Side-chain swaps in a minibinder against a putative quinol monooxygenase from Actinomycetes

Target sequence: MVVAILQARLGQEDVLETALCEVAARTREEQGAVAYTVGRQNGGRFLVAERYADREACDAHFAASYVADLLARFPELLDGEPQVEFTHVVTGFVR

Starting binder sequence: MSSKEKRRKMAKRALRKLRKLAKEKKDSDDDNDYRKAYFYAAMILLYYMDGEDLEEIFEKFLSSFNKYQKEFLKKALKELGLDEFLEKIN

All structures and outcomes described here were computed, and none was confirmed by experiment.

1. The first candidate introduced Arg35His/Asp50Glu into helix 2 of the starting binder, the initial baseline. Arg35 had formed a salt bridge with target Asp59 and touched target Arg55 and Phe86, while Asp50 lay against target Pro75. The candidate ranked worse. Glu50 kept its contact, but His35 offered Asp59 only a hydrogen bond, so the lost charge pair may have mattered.

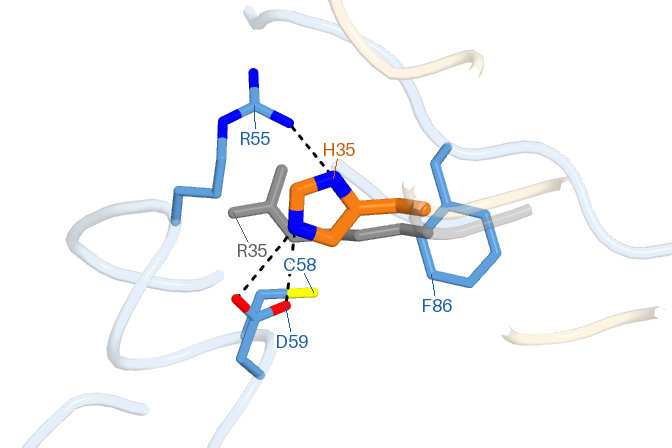
Arg35His beside target Arg55, Asp59 and Phe86, with the old side chain gray, the new one orange and target residues blue. Dashes in these pictures mark polar contacts in a single prediction; the text counts only contacts that most of the models share.

2. Arg8Lys/Leu46Val altered a helix 1 arginine paired with target Asp69 and a helix 2 leucine touching target Leu71 and Ala72. The modelled interface improved, and this became the baseline. Lys8 kept the salt bridge and added target Ala68, while Val46 met Ala72 and Pro75. Binder Arg7 gained a hydrogen bond to Ala72's backbone and a salt bridge with target Glu76. The smaller side chains may have let the helices settle, though neither swap was isolated.

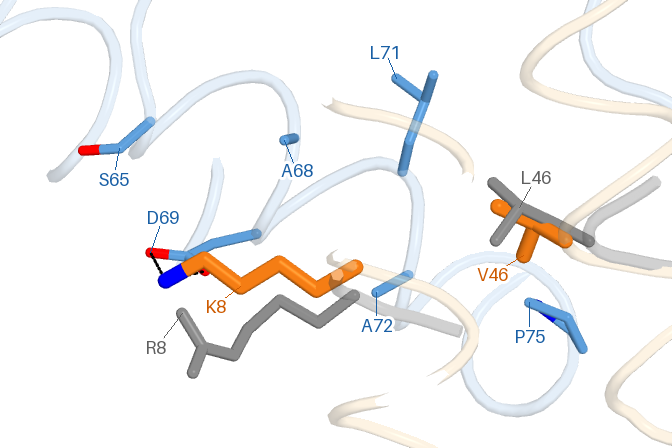
Arg8Lys/Leu46Val with target Ala68, Asp69, Leu71, Ala72 and Pro75.

3. Asn32Gln/Tyr47His came next, both in helix 2. Asn32 had hydrogen-bonded to target Thr87 and His88, and Tyr47 had rested on target Phe74 and Pro75. The pair came out behind in the prediction. Gln32 lost the bond to His88, and the smaller His47 no longer reached Phe74. Either loss could have contributed.

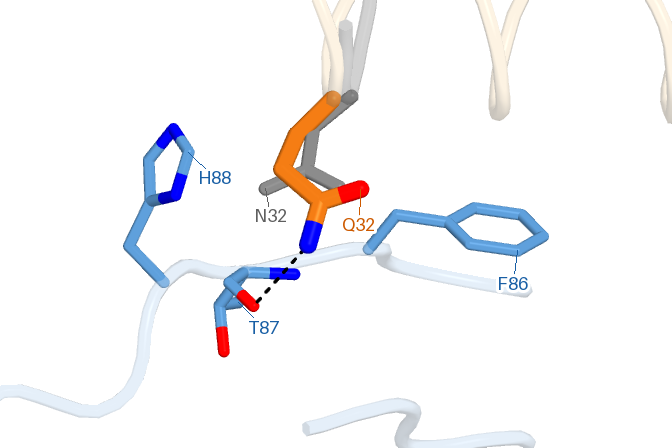
Asn32Gln with target Phe86, Thr87 and His88.

4. In Ala42Leu/Lys60Arg, the original alanine had only grazed target Leu71, and the helix 3 lysine had touched target Glu81. The change was computed to be unfavorable. Leu42 made firmer contact with Leu71 and Arg60 stayed against Glu81, but several contacts elsewhere disappeared, including that of binder Phe61 with target Pro82. Added bulk may have disturbed the fit.

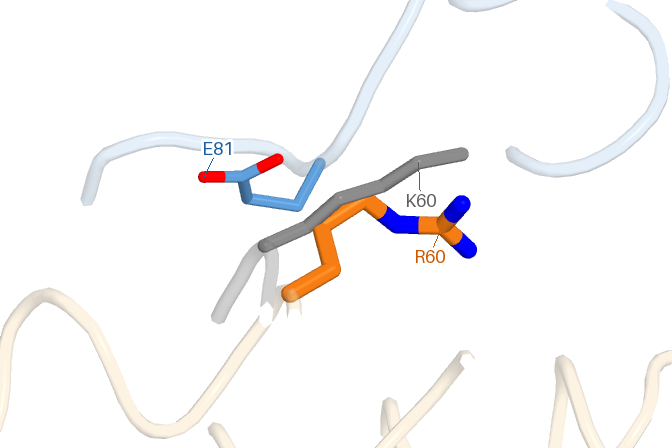
Lys60Arg with target Glu81.

5. Leu15Ala/Met43Phe changed two hydrophobic residues. Leu15, in helix 1, had contacted target Phe62 and Ala68; Met43, in helix 2, had lain among target Leu71, Phe74 and Pro82. The modelled interaction got weaker. Ala15 reached only target Ala63, and although Phe43 kept methionine's partners, binder Phe39 lost Leu71. A gap at one position or a rigid ring at the other could have loosened the packing.

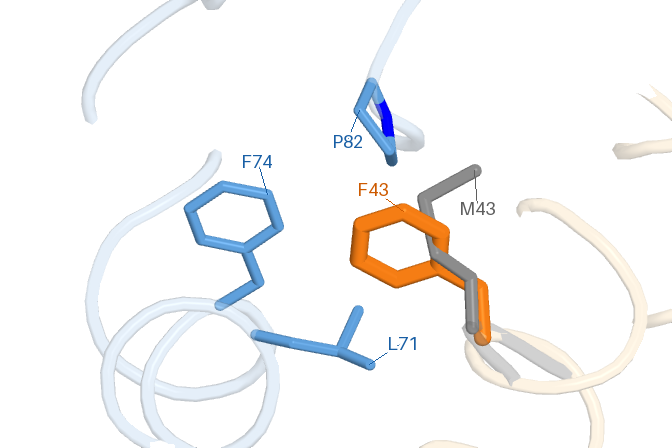
Met43Phe with target Leu71, Phe74 and Pro82.

6. Lys4Gln/Tyr47Ile replaced a lysine lying close to the like-charged target Arg73, along with the tyrosine on target Phe74 and Pro75. This candidate ranked far worse. The binder shifted, Gln4 made no stable contact, Ile47 retained only Pro75, and binder Arg7 lost its partners. Any relief of repulsion was apparently outweighed, perhaps by the loss of the aromatic ring.

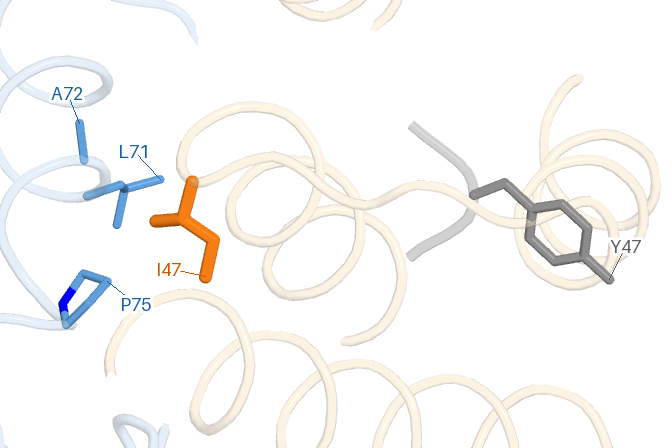
Tyr47Ile with target Leu71, Ala72 and Pro75, the old binder overlaid on the new pose.

7. Ser28Thr/Tyr47Leu combined a swap at the same tyrosine with one at a loop serine that brushed target Arg55 and His88. The modelled interface deteriorated. Thr28 remained peripheral, while Leu47 lost target Phe74 and scarcely reached Pro75. Like histidine and isoleucine, leucine seemed unable to span the surface that tyrosine covered.

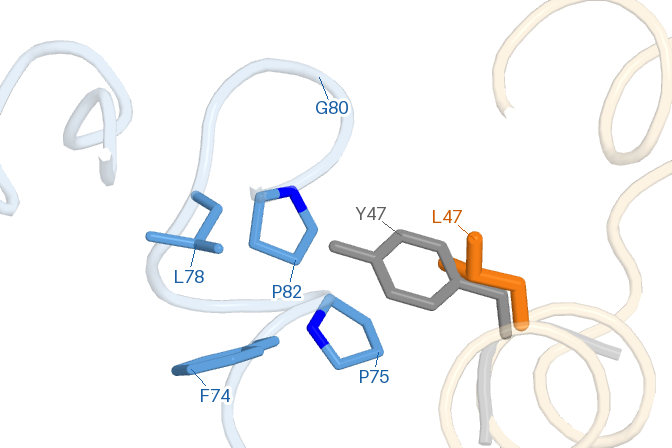
Tyr47Leu with target Phe74, Pro75 and Pro82.

8. Arg35Tyr/Lys60Arg altered the binder's partners for target Asp59 and Glu81, respectively. The result ranked worse than the baseline. Tyr35 still touched target Arg55 and Phe86 but reduced the Asp59 salt bridge to a hydrogen bond. Arg60 gained a salt bridge with Glu81, which apparently could not compensate.

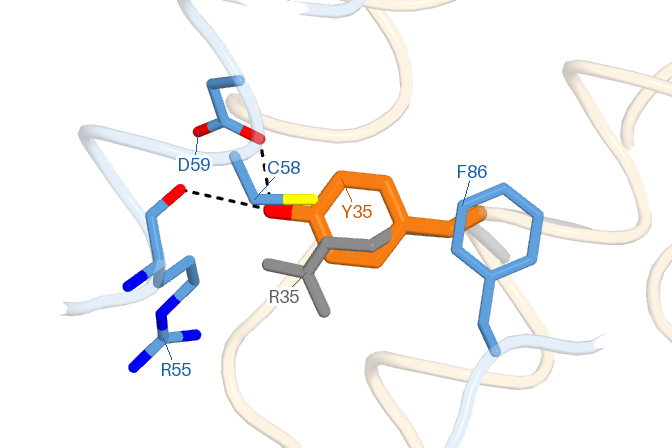
Arg35Tyr with target Arg55, Asp59 and Phe86.

9. The next candidate carried Tyr40Leu/Gln69Arg. Tyr40, in helix 2, had touched target Val84 and hydrogen-bonded to its backbone; Gln69, in helix 4, had only skimmed target Glu85. It came out behind in the prediction. Neither new residue held a stable contact. Leucine has no hydroxyl to offer an exposed strand backbone, a plausible source of the decline.

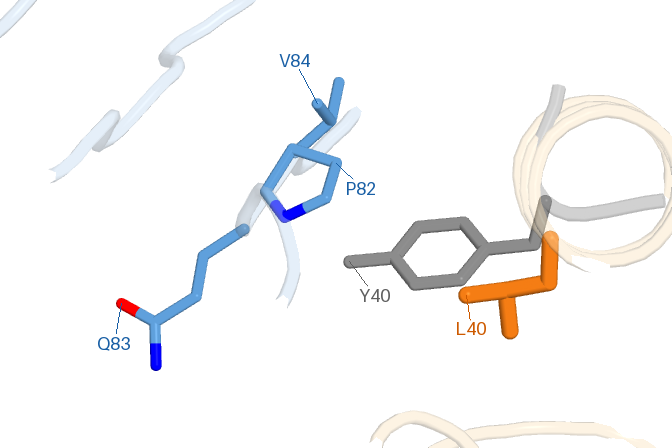
Tyr40Leu with target Pro82, Gln83 and Val84.

10. In Arg19Asn/Lys36Arg, the helix 1 arginine had touched target Asp59, Ala60 and Ala63, and the helix 2 lysine had touched target Phe86 and formed a salt bridge with Glu85. The ranking was essentially unchanged, and the baseline was retained. Asn19 kept only Asp59, while Arg36 reproduced lysine's contacts, suggesting that either positive side chain could serve there.

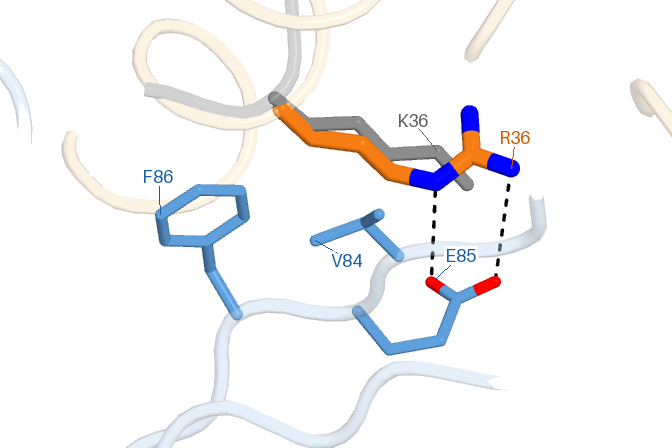
Lys36Arg with target Val84, Glu85 and Phe86.

11. Lys8Ile/Met43His replaced the lysine paired with target Asp69 and the methionine among target Leu71, Phe74 and Pro82. The modelled interaction got much weaker. Ile8 touched only target Ala72, and His43 lost Leu71. The candidate had both surrendered a salt bridge and put a polar ring into a hydrophobic patch, and either could have been costly.

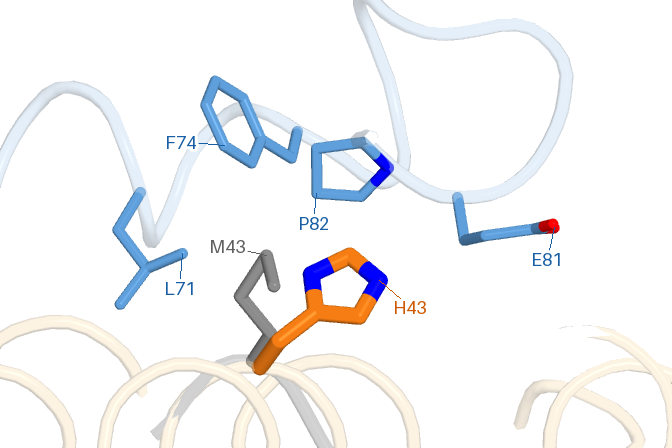
Met43His with target Leu71, Phe74 and Pro82.

12. Arg35Phe/Ser64Pro changed the arginine paired with target Asp59 and a helix 3 serine at the fringe of target Gln83 and Glu85. It was computed to be unfavorable. Phe35 touched arginine's former neighbors without a salt bridge, and Pro64 had no lasting contact. The missing charge fitted the earlier pattern, although proline may also have strained its helix.

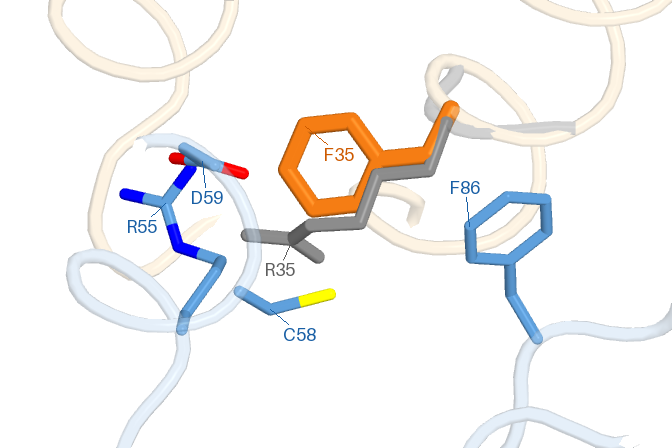
Arg35Phe with target Arg55, Asp59 and Phe86.

13. Arg35Val/Met43Glu altered both the partner of target Asp59 and the methionine against target Leu71, Phe74 and Pro82. The candidate ranked far worse. No reliable binding arrangement was predicted, so new contacts could not be assigned. Valine cannot pair with aspartate, and burying glutamate among hydrophobic residues would be expected to carry a heavy penalty.

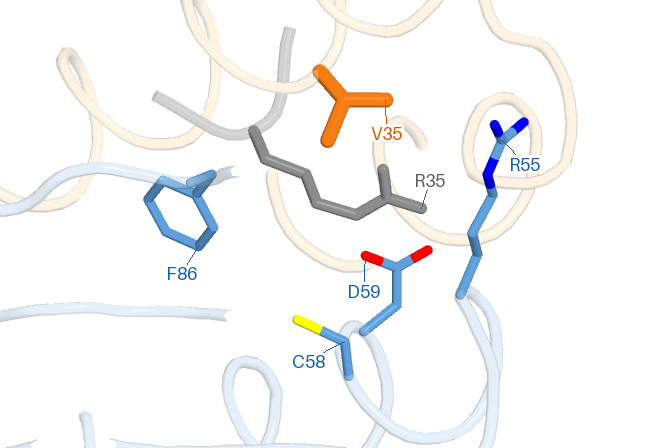
Arg35Val overlaid on the baseline pose, with target Arg55, Asp59 and Phe86.

14. In Arg7Glu/Phe61Ile, the helix 1 arginine had bonded to target Glu76 and the Ala72 backbone, and the helix 3 phenylalanine had covered target Glu81 and Pro82. The modelled interface deteriorated. Glu7 only grazed Ala72, and Ile61 only grazed Glu81. A negative charge near Glu76, the lost ring, or both may have been responsible.

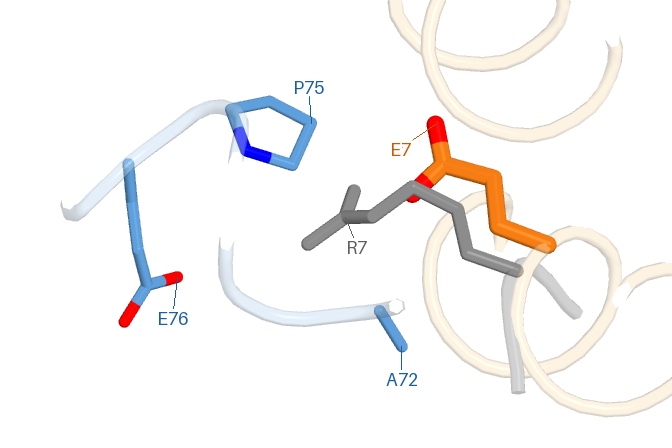
Arg7Glu with target Ala72, Pro75 and Glu76.

15. Arg7His/Phe39Leu changed the same arginine and a helix 2 phenylalanine surrounded by target Phe62, Leu71, Val84 and Phe86. It ranked about level with the baseline, which stayed in place. Leu39 kept all those partners, suggesting that hydrophobic bulk mattered more than aromaticity. His7 made no stable contact, so arginine's bonds appeared dispensable in this combination.

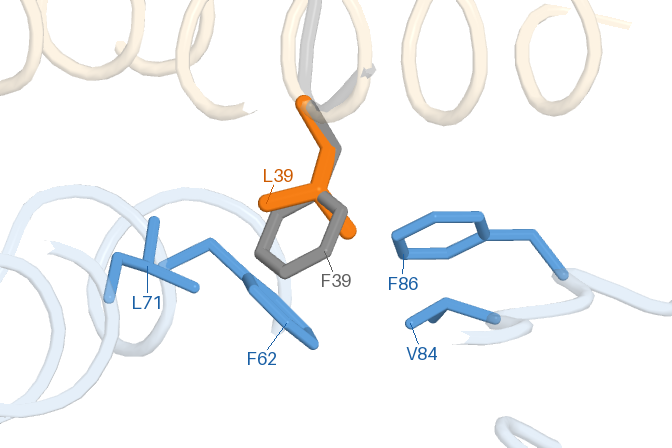
Phe39Leu with target Phe62, Leu71, Val84 and Phe86.

16. Arg19Thr/Phe39Pro replaced the arginine lying along target Asp59, Ala60 and Ala63, together with that same phenylalanine. It came out far behind in the prediction, and the binder could not be placed with confidence. Since shortening residue 19 had been tolerated earlier, proline was the likelier cause: it could both distort helix 2 and leave the hydrophobic pocket underfilled.

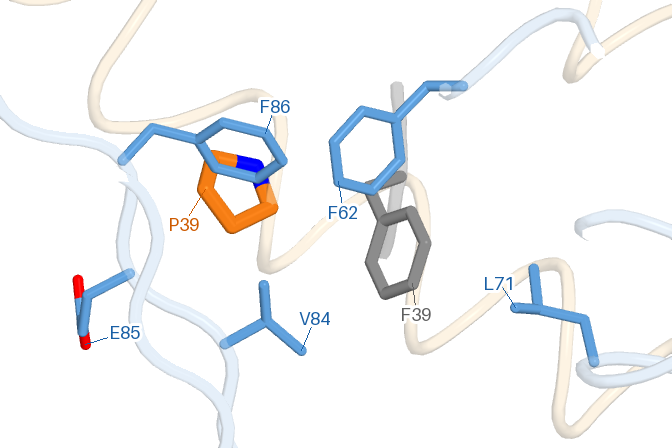
Phe39Pro overlaid on the baseline pose, with target Phe62, Leu71, Val84 and Phe86.

17. Ala22Leu/Asp33Asn changed a helix 1 alanine touching target Asp59 and a helix 2 aspartate with no stable target contact. The candidate ranked far better and became the baseline. Leu22 hydrogen-bonded through its backbone to target Arg55, binder Arg19 gained a salt bridge with target Glu56, and Asn33 stayed off the interface. Neither new side chain directly explained the gain, which may have reflected a subtle repositioning of helix 1.

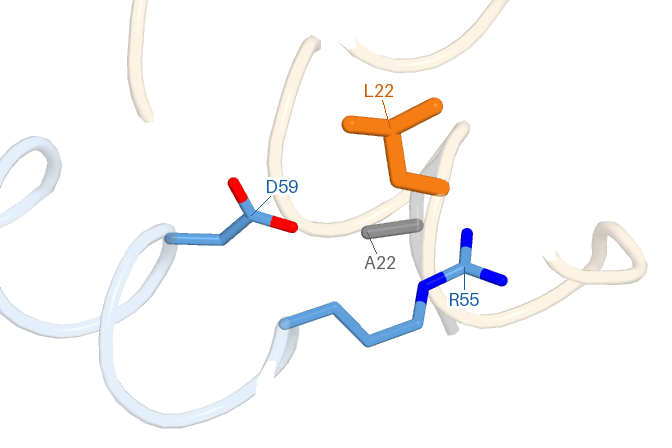
Ala22Leu with target Arg55 and Asp59.

18. Leu15Ala/Arg35Gln was made on this new baseline, where Leu15 touched target Phe62 and Arg35 still paired with target Asp59. The modelled interaction got much weaker. The binder moved, Ala15 had no stable partner, and Gln35 touched target Arg55 and Phe86 without the salt bridge. Both losses echoed earlier candidates, but their shares could not be separated.

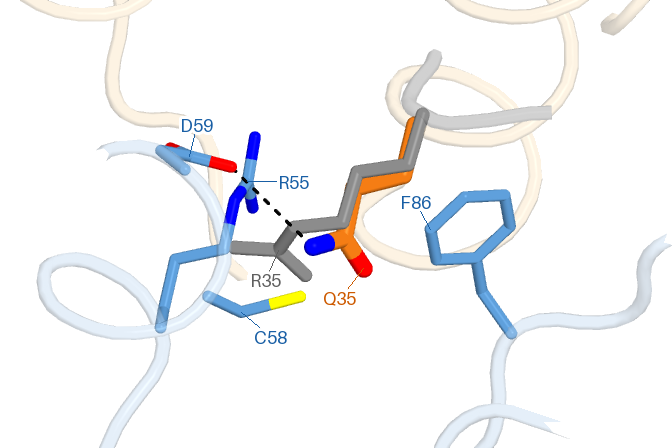
Arg35Gln with target Arg55, Asp59 and Phe86.

The best design was candidate 17, which carried Arg8Lys/Ala22Leu/Asp33Asn/Leu46Val. It ranked far better than the starting binder, and its interface was predicted with confidence.

Final binder sequence: MSSKEKRKKMAKRALRKLRKLLKEKKDSDDDNNYRKAYFYAAMILVYYMDGEDLEEIFEKFLSSFNKYQKEFLKKALKELGLDEFLEKIN

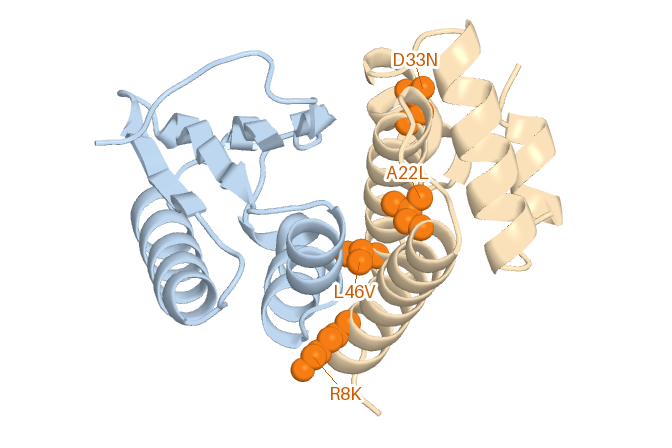
The final complex, with the target pale blue, the binder pale orange and side chains that differ from the start as orange spheres.

The predictions favored a hydrophobic center built on binder helix 2, although paired swaps made every single-position preference an inference. Position 39 suited phenylalanine or leucine against target Phe62, Leu71, Val84 and Phe86. Flexible methionine was preferred at 43, against target Phe74 and Pro82, with valine nearby at 46. Tyrosine was favored at 40 for bonding to the target backbone, and at 47 for covering target Phe74 and Pro75. On helix 1, leucine at 15 maintained contact with target Phe62.

Around this center, the predictions favored positive side chains facing target acids: Arg35 for Asp59, Lys8 for Asp69, and lysine or arginine at 36 for Glu85. The best design also engaged target Arg55 through binder Asp27, Asp31 and the backbone of residues 22, 25 and 26. The predictions argued against removing the charge at 35, shrinking 15 or 47, placing polar residues or a rigid ring at 43, and introducing proline into the interface helices.